Minibinder mutants against a bacterial glycine cleavage system H protein

The target was a bacterial H protein, the small lipoyl-bearing carrier of the glycine cleavage system.

Target sequence: MTDNTLPQDRSYTSEHIWLLEDDDGFIVGISDFAQAQLQEVVYVDMPAVGDMLEAGKEFGSVESMKSVNALFSPVSGKVAATNASLEDQPGLVNSDCYGQGWIVRLRKTDAPQTAPLLSAEEYQKFLGSLA

Starting design, a helical minibinder of 94 residues: SSEEELRRRRKRLREVMKKEVERLKKVGREELGKSEEELEKLEEDALWLKRYIMSDPERLREFIENLEKFKGLSYEEMKEFIEREKEEARREAQ

Computed backbone of the complex, before any changes:
């Protein structure tokens, strides 16, 4: 699977994090731009289930041999799950960043705060401004 | 190989940082009366420090070679250590 066209069903941050809302809360991962800049991902430093994440604050990291990128939460919420597949297959972040490469699921809290969120179109324009 | 050595040093850094942060949060809460907000700040600073050290192979090597000086720092010594590293990072960025 090599087509990483920006999904239109989720929001994005300027730190290259995507946020998808479903019936149970939120799913969080990194964009295709971020995984490409990292190259081969060898480790994902994930929070513990039950941790409370705060919008805009670092909660973990993604490591490649080239670089180490911080993960900033796009929304406040309690960690409901982490992607256990990334322990054995961190390369899912490269091959399927919008699907099986997801990193954490969050439950909503009362009156959740978000980081500044971009639509897919706005994020695409933002990426163009980085050239 | 150099890749194997980098991987081992990163793993060592992650392990030590996790243990030291857990220890200092416990001490801060139980012995020093630190608020949960203060403990969250320590966690944030520790994540920053880990990334800063991990991102430069030479910085990582030097840290690991001096690891025993890092282990066992008091809560205030850890805060001072992180602040010194932030000052160094700022100078490097200029």
């Amino acid at each position: 699977m090599t087509d990483n066209t920006l999904p239109q069903d989720r929001s994005y941050t300027s730190e290259h994090i995507w946020l998808l809302e479903d019936d149970d809360g939120f799913i969080v991962g990194i964009s295709d731009f971020a995984q490409a800049q990292l190259q081969e991902v060898v480790y994902v430093d994930m929070p513990a289930v039950g941790d409370m994440l705060e919008a805009g604050k670092e909660f973990g990291s993604v490591e490649s041999m080239k670089s180490v990128n911080a993960l900033f939460s796009p929304v406040s919420g309690k960690v409901a799950a982490t992607n256990a597949s990334l322990e054995d297959q961190p390369g899912l972040v490269n091959s399927d960043c919008y699907g099986q490469g997801w990193i954490v699921r969050l439950r909503k809290t009362d009156a959740p705060q978000t980081a500044p969120l971009l639509s897919a179109e706005e994020y695409q324009k933002f990426l163009g401004s980085l050239a | 190989s150099s890749e194997e050595e980098l991987r081992r040093r990163r793993k060592r850094l992650r392990e030590v940082m996790k243990k030291e942060v857990e220890r200092l949060k416990k001490v801060g809460r139980e012995e020093l009366g630190k608020s949960e907000e203060e403990l969250e700040k320590l966690e944030e600073d520790a994540l920053w420090l880990k990334r800063y050290i991990m991102s430069d192979p030479e910085r990582l090597r030097e840290f690991i070679e001096n690891l025993e000086k890092f282990k066992g720092l008091s809560y205030e010594e850890m805060k001072e250590f992180i602040e010194r590293e932030k000052e160094e990072a700022r100078r490097e960025a200029q």

The site on the target included the strand residues Val42, Tyr43, Asp45, Phe59, Gly60, Ser61, Glu63, Val68 and Ala70, and the loop residues Glu54, Lys57, Glu58, Ser64, Met65 and Ser67. It thus mixed nonpolar surface with several acidic groups. All structures and binding effects described here were computed predictions, not experimental findings. Each mutant was made from, and compared with, the best design so far, called the baseline.

1. Glu3Arg reversed the charge of a residue in the binder's first helix that rested against target Met65. With this mutation, the binder was expected to bind less tightly, and the starting design remained the baseline. The mutant could not be placed reliably on the target, so no contacts were available to explain the loss.

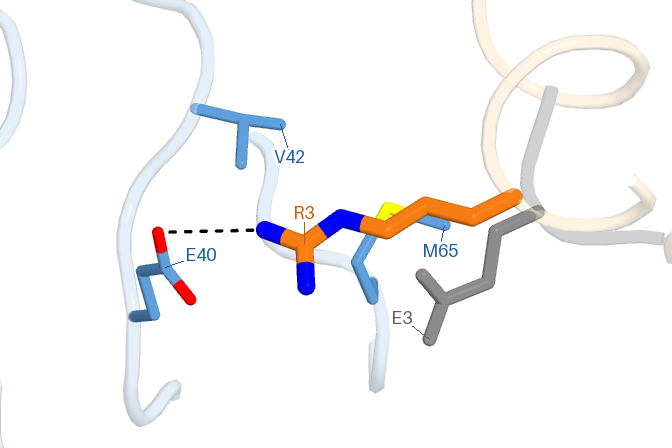
Glu3Arg with target Glu40, Val42 and Met65, showing the old side chain in gray, the new one in orange and target residues in blue. In every panel, a dashed line is a polar contact in that particular model; the text goes by what most predictions agree on, which may be fewer bonds.

2. Glu44Gln replaced an acid with an amide in the binder's second helix, where the glutamate only grazed target Lys57. Modelled in complex with the target, this mutant appeared to be a far stronger binder, and it became the baseline. Gln44 lay against Lys57 and formed a hydrogen bond to the backbone of target Glu58. Unlike glutamate, glutamine can donate a hydrogen bond and brings no negative charge to an acidic neighborhood, and both differences probably helped.

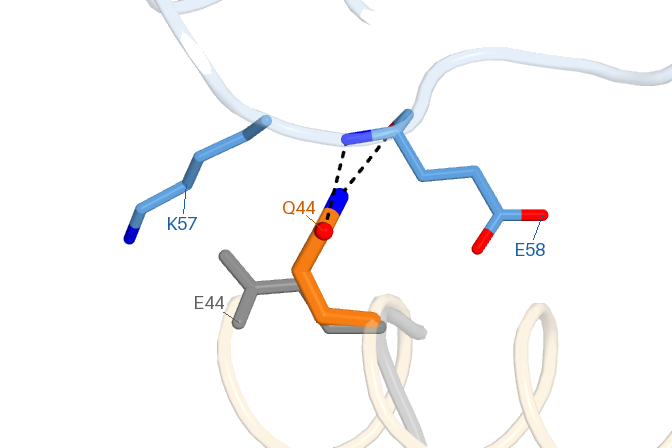
Glu44Gln with target Lys57 and Glu58.

3. Gln44Asn shortened the binder side chain that now touched target Lys57 and bonded to the Glu58 backbone. Introducing it greatly decreased the predicted affinity, so Gln44 stayed. No dependable arrangement of the complex emerged. Asparagine has the same amide on a chain one carbon shorter, which suggested that reach mattered as well as chemistry.

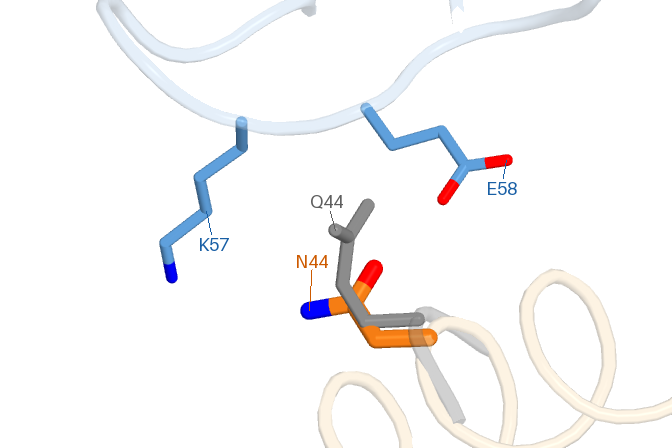
Gln44Asn beside target Lys57 and Glu58.

4. Arg10Asn changed a first-helix residue that, in this baseline, formed a salt bridge with target Glu63 and a hydrogen bond to the backbone of target Ser64. If given this mutation, the binder was predicted to be a far looser partner. Its position on the target was uncertain. A short, neutral asparagine could not supply the salt bridge and probably fell short of the backbone too.

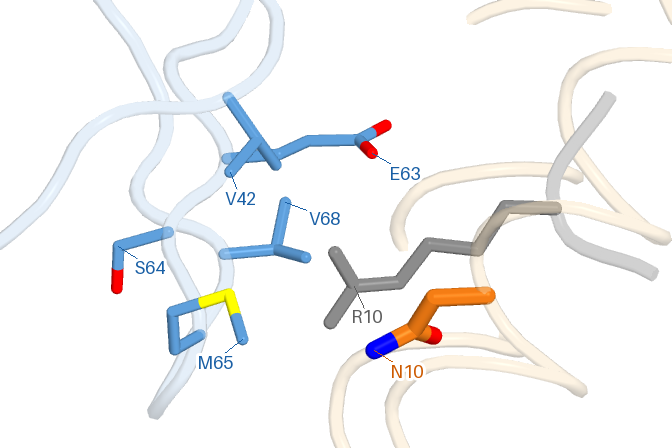
Arg10Asn with target Val42, Glu63, Ser64, Met65 and Val68.

5. Arg10His put a ring in place of the same arginine, the binder's link to target Glu63 and Ser64. With histidine, the binder was expected to bind much less tightly, and Arg10 was retained. The modelling did not settle on a bound structure. Histidine can form hydrogen bonds, but it is shorter and mostly uncharged at neutral pH, which likely made it a poor substitute.

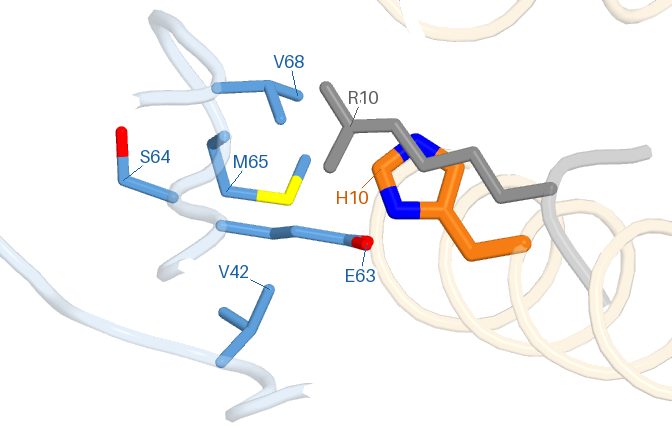
Arg10His near target Val42, Glu63, Ser64, Met65 and Val68.

6. Glu40Arg and Arg51Val were made together in the second helix. Binder Glu40 had sat near the like charge of target Glu54, while binder Arg51 had formed a salt bridge with target Glu58 and leaned on Val68 and Ala70. The modelled double mutant appeared to be a stronger binder, and both mutations entered the baseline. Arg40 only brushed target Glu54, Val51 lightly touched target Ser61 and Val68, and binder Leu47 gained contact with target Gly60. Relief of charge repulsion or closer seating of the helix may have outweighed the lost salt bridge, but neither mutation was tested alone.

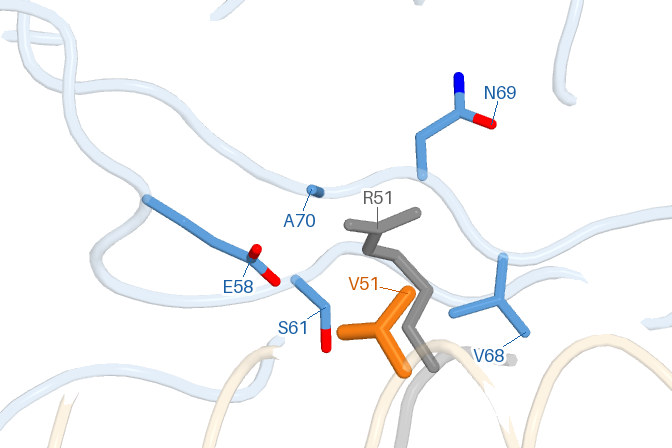
Arg51Val with target Glu58, Ser61, Val68, Asn69 and Ala70.

7. Gln44Arg was paired with Lys79Gln. Binder Gln44 had contacted target Lys57 and the Glu58 backbone, whereas Lys79, in the binder's fourth helix, had no lasting contact with the target. Introducing the pair left the predicted affinity about unchanged, and neither was carried forward. Arg44 still lay against Lys57 and traded the backbone bond for a salt bridge with target Glu54, while Gln79 stayed out of the interface. One polar interaction may have compensated for the other, although an effect of Lys79Gln could not be excluded.

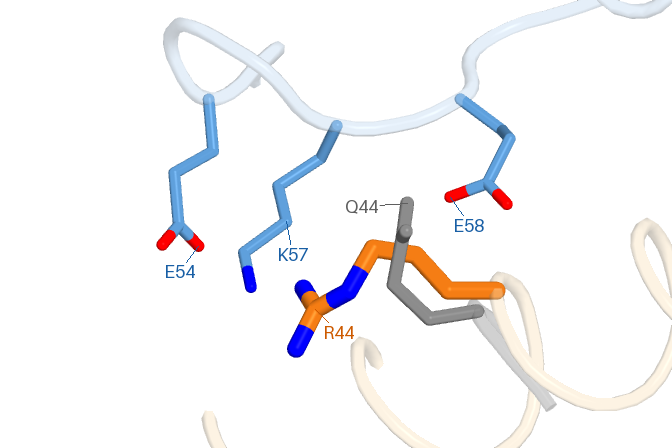
Gln44Arg with target Glu54, Lys57 and Glu58.

8. Glu3Lys placed a flexible, positive side chain where the binder's glutamate met target Met65. If it carried this lysine, the binder was predicted to be a much looser partner, so Glu3 stayed. Lys3 still rested on Met65, and the contacts did not explain the loss. Since arginine had also fared worse, positive charge may have been unfavorable here, perhaps because acidic residues tend to stabilize the start of a helix, particularly one so rich in arginine.

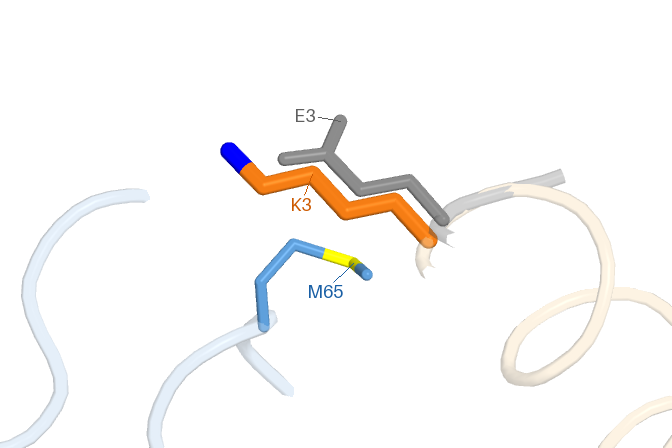
Glu3Lys beside target Met65.

9. Leu47Arg and Lys86Val changed the binder's second and fourth helices, respectively. Leu47 had covered target Glu58, Phe59 and Gly60, while Lys86 had no persistent partner on the target. With both mutations, the binder was expected to bind far less tightly, and the baseline stood. No trustworthy placement was found. Forcing a charged group into the leucine's close-fitting spot was a plausible cause, but valine is a poor helix former and could also have contributed.

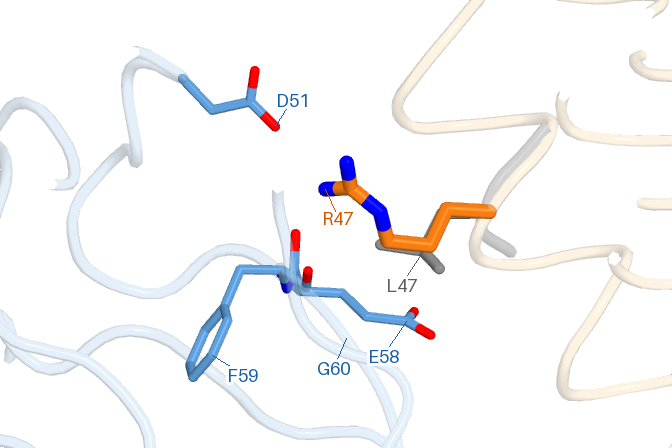
Leu47Arg, overlaid on the baseline's pose, with target Asp51, Glu58, Phe59 and Gly60.

10. Met54Lys altered a second-helix residue that nestled against target Glu63 and Val68. When modelled with the target, the mutant seemed a far weaker binder and was set aside. Its bound orientation was unresolved. Although lysine could in principle pair with Glu63, the position probably needed methionine's nonpolar surface against Val68, where burying a charge would be costly.

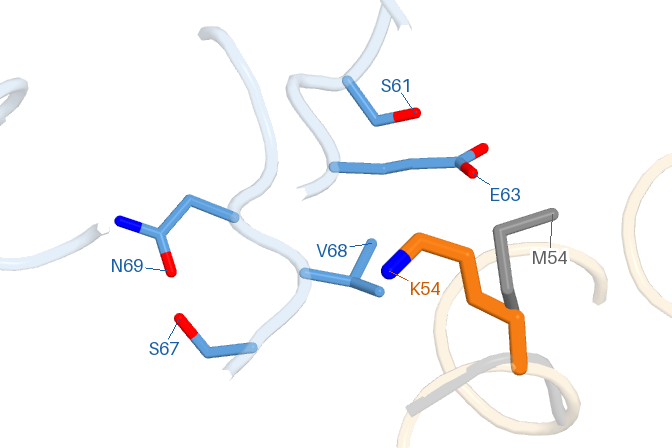
Met54Lys, superimposed on the baseline's pose, with target Ser61, Glu63, Ser67, Val68 and Asn69.

11. Glu3Leu and Gln44Asn together changed the binder's contact with target Met65 and its link to target Lys57 and the Glu58 backbone. Introducing them sharply lowered the computed affinity, and neither was kept. Leu3 maintained contact with Met65, but Asn44 merely skimmed target Glu54 and Glu58, without the backbone bond. Gln44Asn alone had caused a large loss in an earlier baseline and may have sufficed here, leaving the effect of Leu3 unknown.

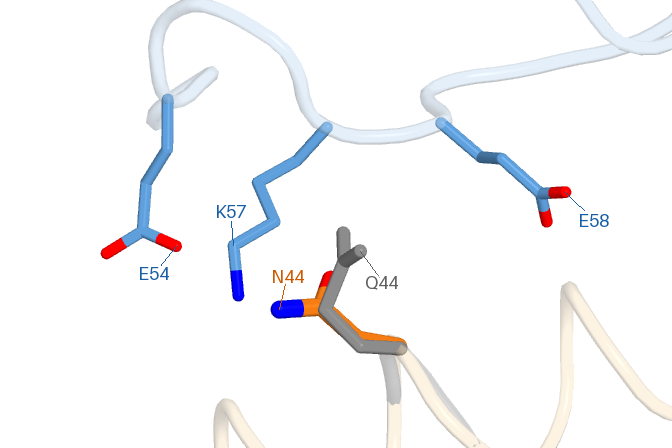
Gln44Asn with target Glu54, Lys57 and Glu58.

12. Arg10Leu substituted a nonpolar side chain for the binder arginine that bonded to target Glu63 and Ser64. If built with leucine here, the binder was predicted to be a far looser partner, and the baseline was unchanged. The complex could not be modelled with confidence. Leucine suits a helix well, so the likelier problem was that its side chain could form neither a salt bridge nor a hydrogen bond.

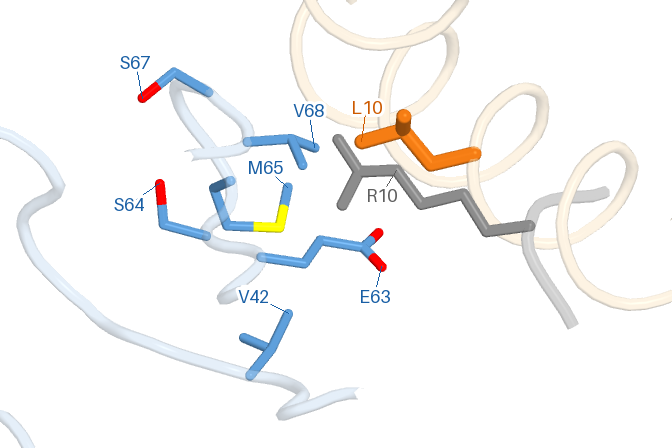
Arg10Leu with target Val42, Glu63, Ser64, Met65, Ser67 and Val68.

13. Leu6Ala and Arg14Gly trimmed two residues of the binder's first helix. Leu6 had touched target Met65, and Arg14 had lain against target Tyr43 while forming a salt bridge with Glu63. With this pair, the binder was expected to bind much less tightly, so both original residues stayed. No reliable bound structure emerged. Lost packing, the missing salt bridge and glycine's tendency to loosen helices were all possible causes, and they could not be separated.

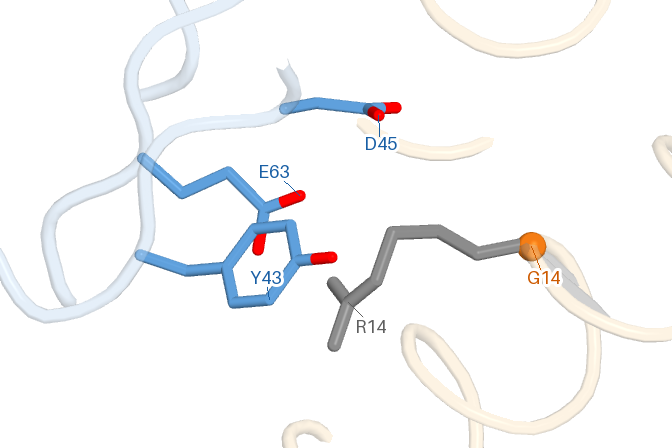
Arg14Gly, overlaid on the baseline's pose, with target Tyr43, Asp45 and Glu63.

14. Arg10Lys exchanged one positive side chain for another at the binder's contact with target Glu63 and the Ser64 backbone. In the modelled complex, this mutant seemed a far weaker binder, and it was not adopted. Its placement was too uncertain for contacts to be assigned. Charge alone was apparently insufficient: arginine's broad guanidinium group can engage two partners more readily than lysine's single amino group.

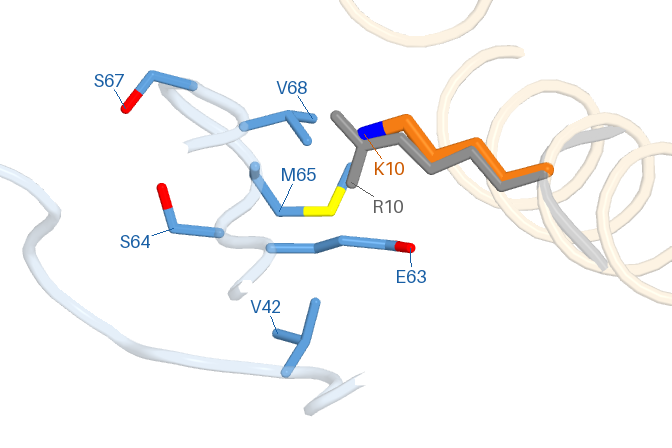
Arg10Lys, superimposed on the baseline's pose, with target Val42, Glu63, Ser64, Met65, Ser67 and Val68.

15. Arg10Asn was made again, now in the binder carrying Arg40 and Val51, where Arg10 still engaged target Glu63 and Ser64. Introducing it greatly reduced the predicted affinity, and Arg10 remained. Once more the binder had no well-defined position, suggesting that the changes in the second helix had not eased its dependence on this arginine.

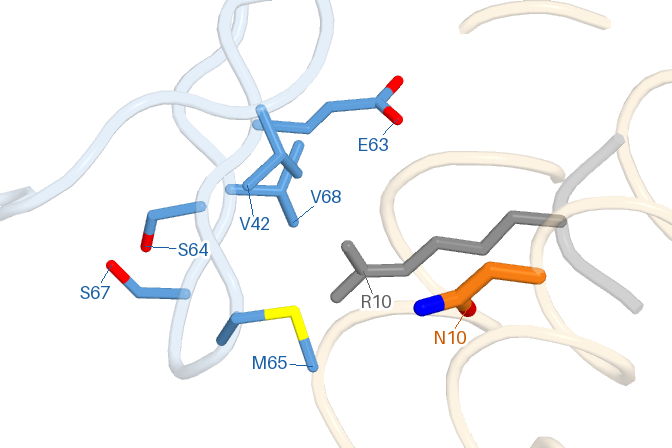
Arg10Asn near target Val42, Glu63, Ser64, Met65, Ser67 and Val68.

16. Gln44Lys put a positive charge in place of the binder amide that met target Lys57 and the Glu58 backbone. If given this lysine, the binder was expected to be a looser partner, so Gln44 was kept. Lys44 lost both contacts and made only glancing contact with target Glu54. Unlike arginine at this position, it formed no salt bridge in exchange, which probably accounted for the decline.

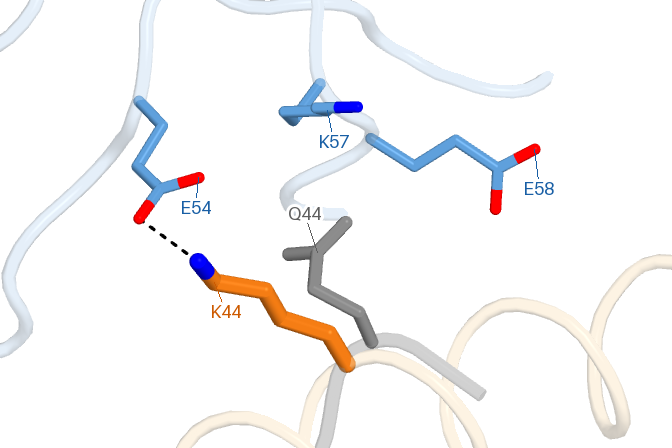
Gln44Lys with target Glu54, Lys57 and Glu58.

17. Arg7Leu replaced a charged residue in the binder's first helix that lay against target Met65 in the baseline. With leucine, the binder was expected to bind more tightly, and this mutant became the baseline. Leu7 also rested on Met65, while binder Leu6 lost its contact there. The gain may therefore have come from a better chemical match, with a nonpolar side chain facing the methionine, or from reduced crowding of positive charges along the helix.

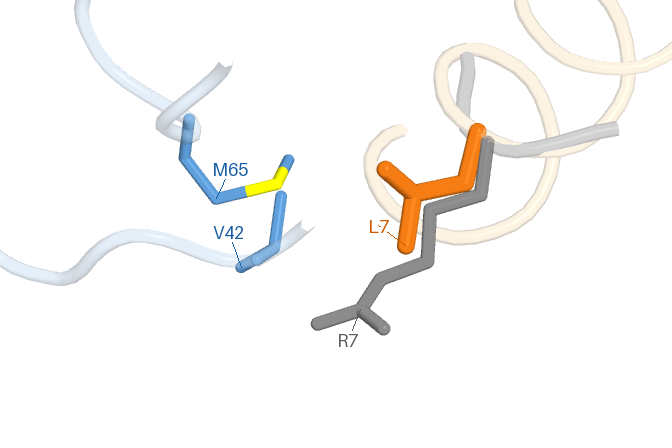
Arg7Leu with target Val42 and Met65.

18. Arg10Lys was repeated in the binder carrying Leu7, where Arg10 pressed against target Glu63, formed a salt bridge with it and bonded to the Ser64 backbone. Modelled with the target, the mutant appeared to be a far weaker binder and was not retained. Lys10 formed hydrogen bonds to the backbone of target Ser64 and Met65 but no longer engaged Glu63. Binder Lys50 gained a salt bridge with Glu63 and a hydrogen bond to target Ser61, and binder Val51 settled against target Val68, while binder Gln44 lost its bond to the target Glu58 backbone. The interface seemed to have shifted, with the new contacts failing to make up for those lost.

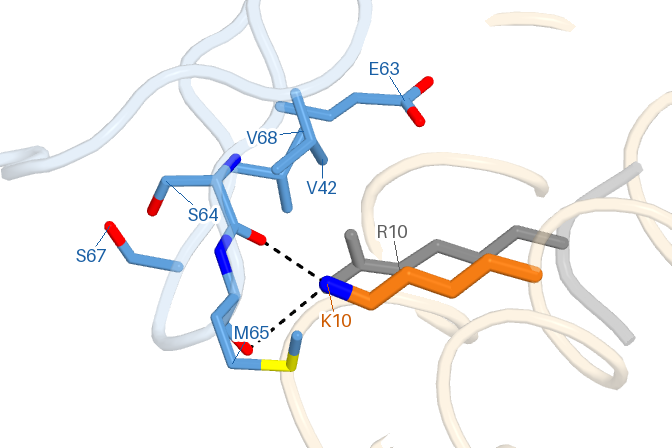
Arg10Lys with target Val42, Glu63, Ser64, Met65, Ser67 and Val68.

The best design overall was mutant 17, which carried Arg7Leu, Glu40Arg, Glu44Gln and Arg51Val. It was predicted to bind far more tightly than the starting design, and its interface was modelled with confidence.

Final sequence: SSEEELLRRRKRLREVMKKEVERLKKVGREELGKSEEELRKLEQDALWLKVYIMSDPERLREFIENLEKFKGLSYEEMKEFIEREKEEARREAQ

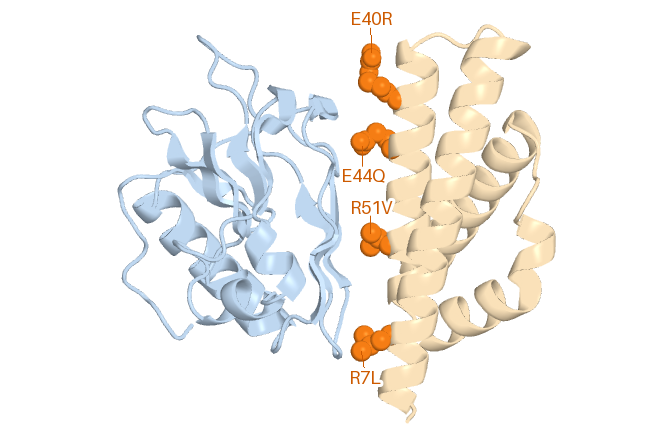
The whole final complex, with the target in pale blue, the binder in pale orange and the side chains that differ from the start as orange spheres.

In the binder's first helix, the predictions favored arginine at position 10, joining target Glu63 to the Ser64 backbone. Asparagine, histidine, leucine and even lysine all fared far worse. Against target Met65, they preferred leucine to arginine at binder position 7, and glutamate to arginine or lysine at position 3. Binder Arg14 contacted target Tyr43 and Glu63, although its contribution was never isolated.

In the second helix, they favored glutamine at position 44, long enough to bond to the target Glu58 backbone. Arginine was a possible alternative, whereas glutamate, asparagine and lysine were best avoided. Nonpolar side chains appeared to suit position 47, over target Glu58 to Gly60, and position 54, against target Val68, with binder Lys50 pairing with target Asp45. Arg40 and Val51 were favored as a pair. Despite the acidic site, the predictions did not generally reward added positive charge, and they favored keeping it out of these nonpolar contacts and matching each polar side chain to its partners in both length and hydrogen bonding.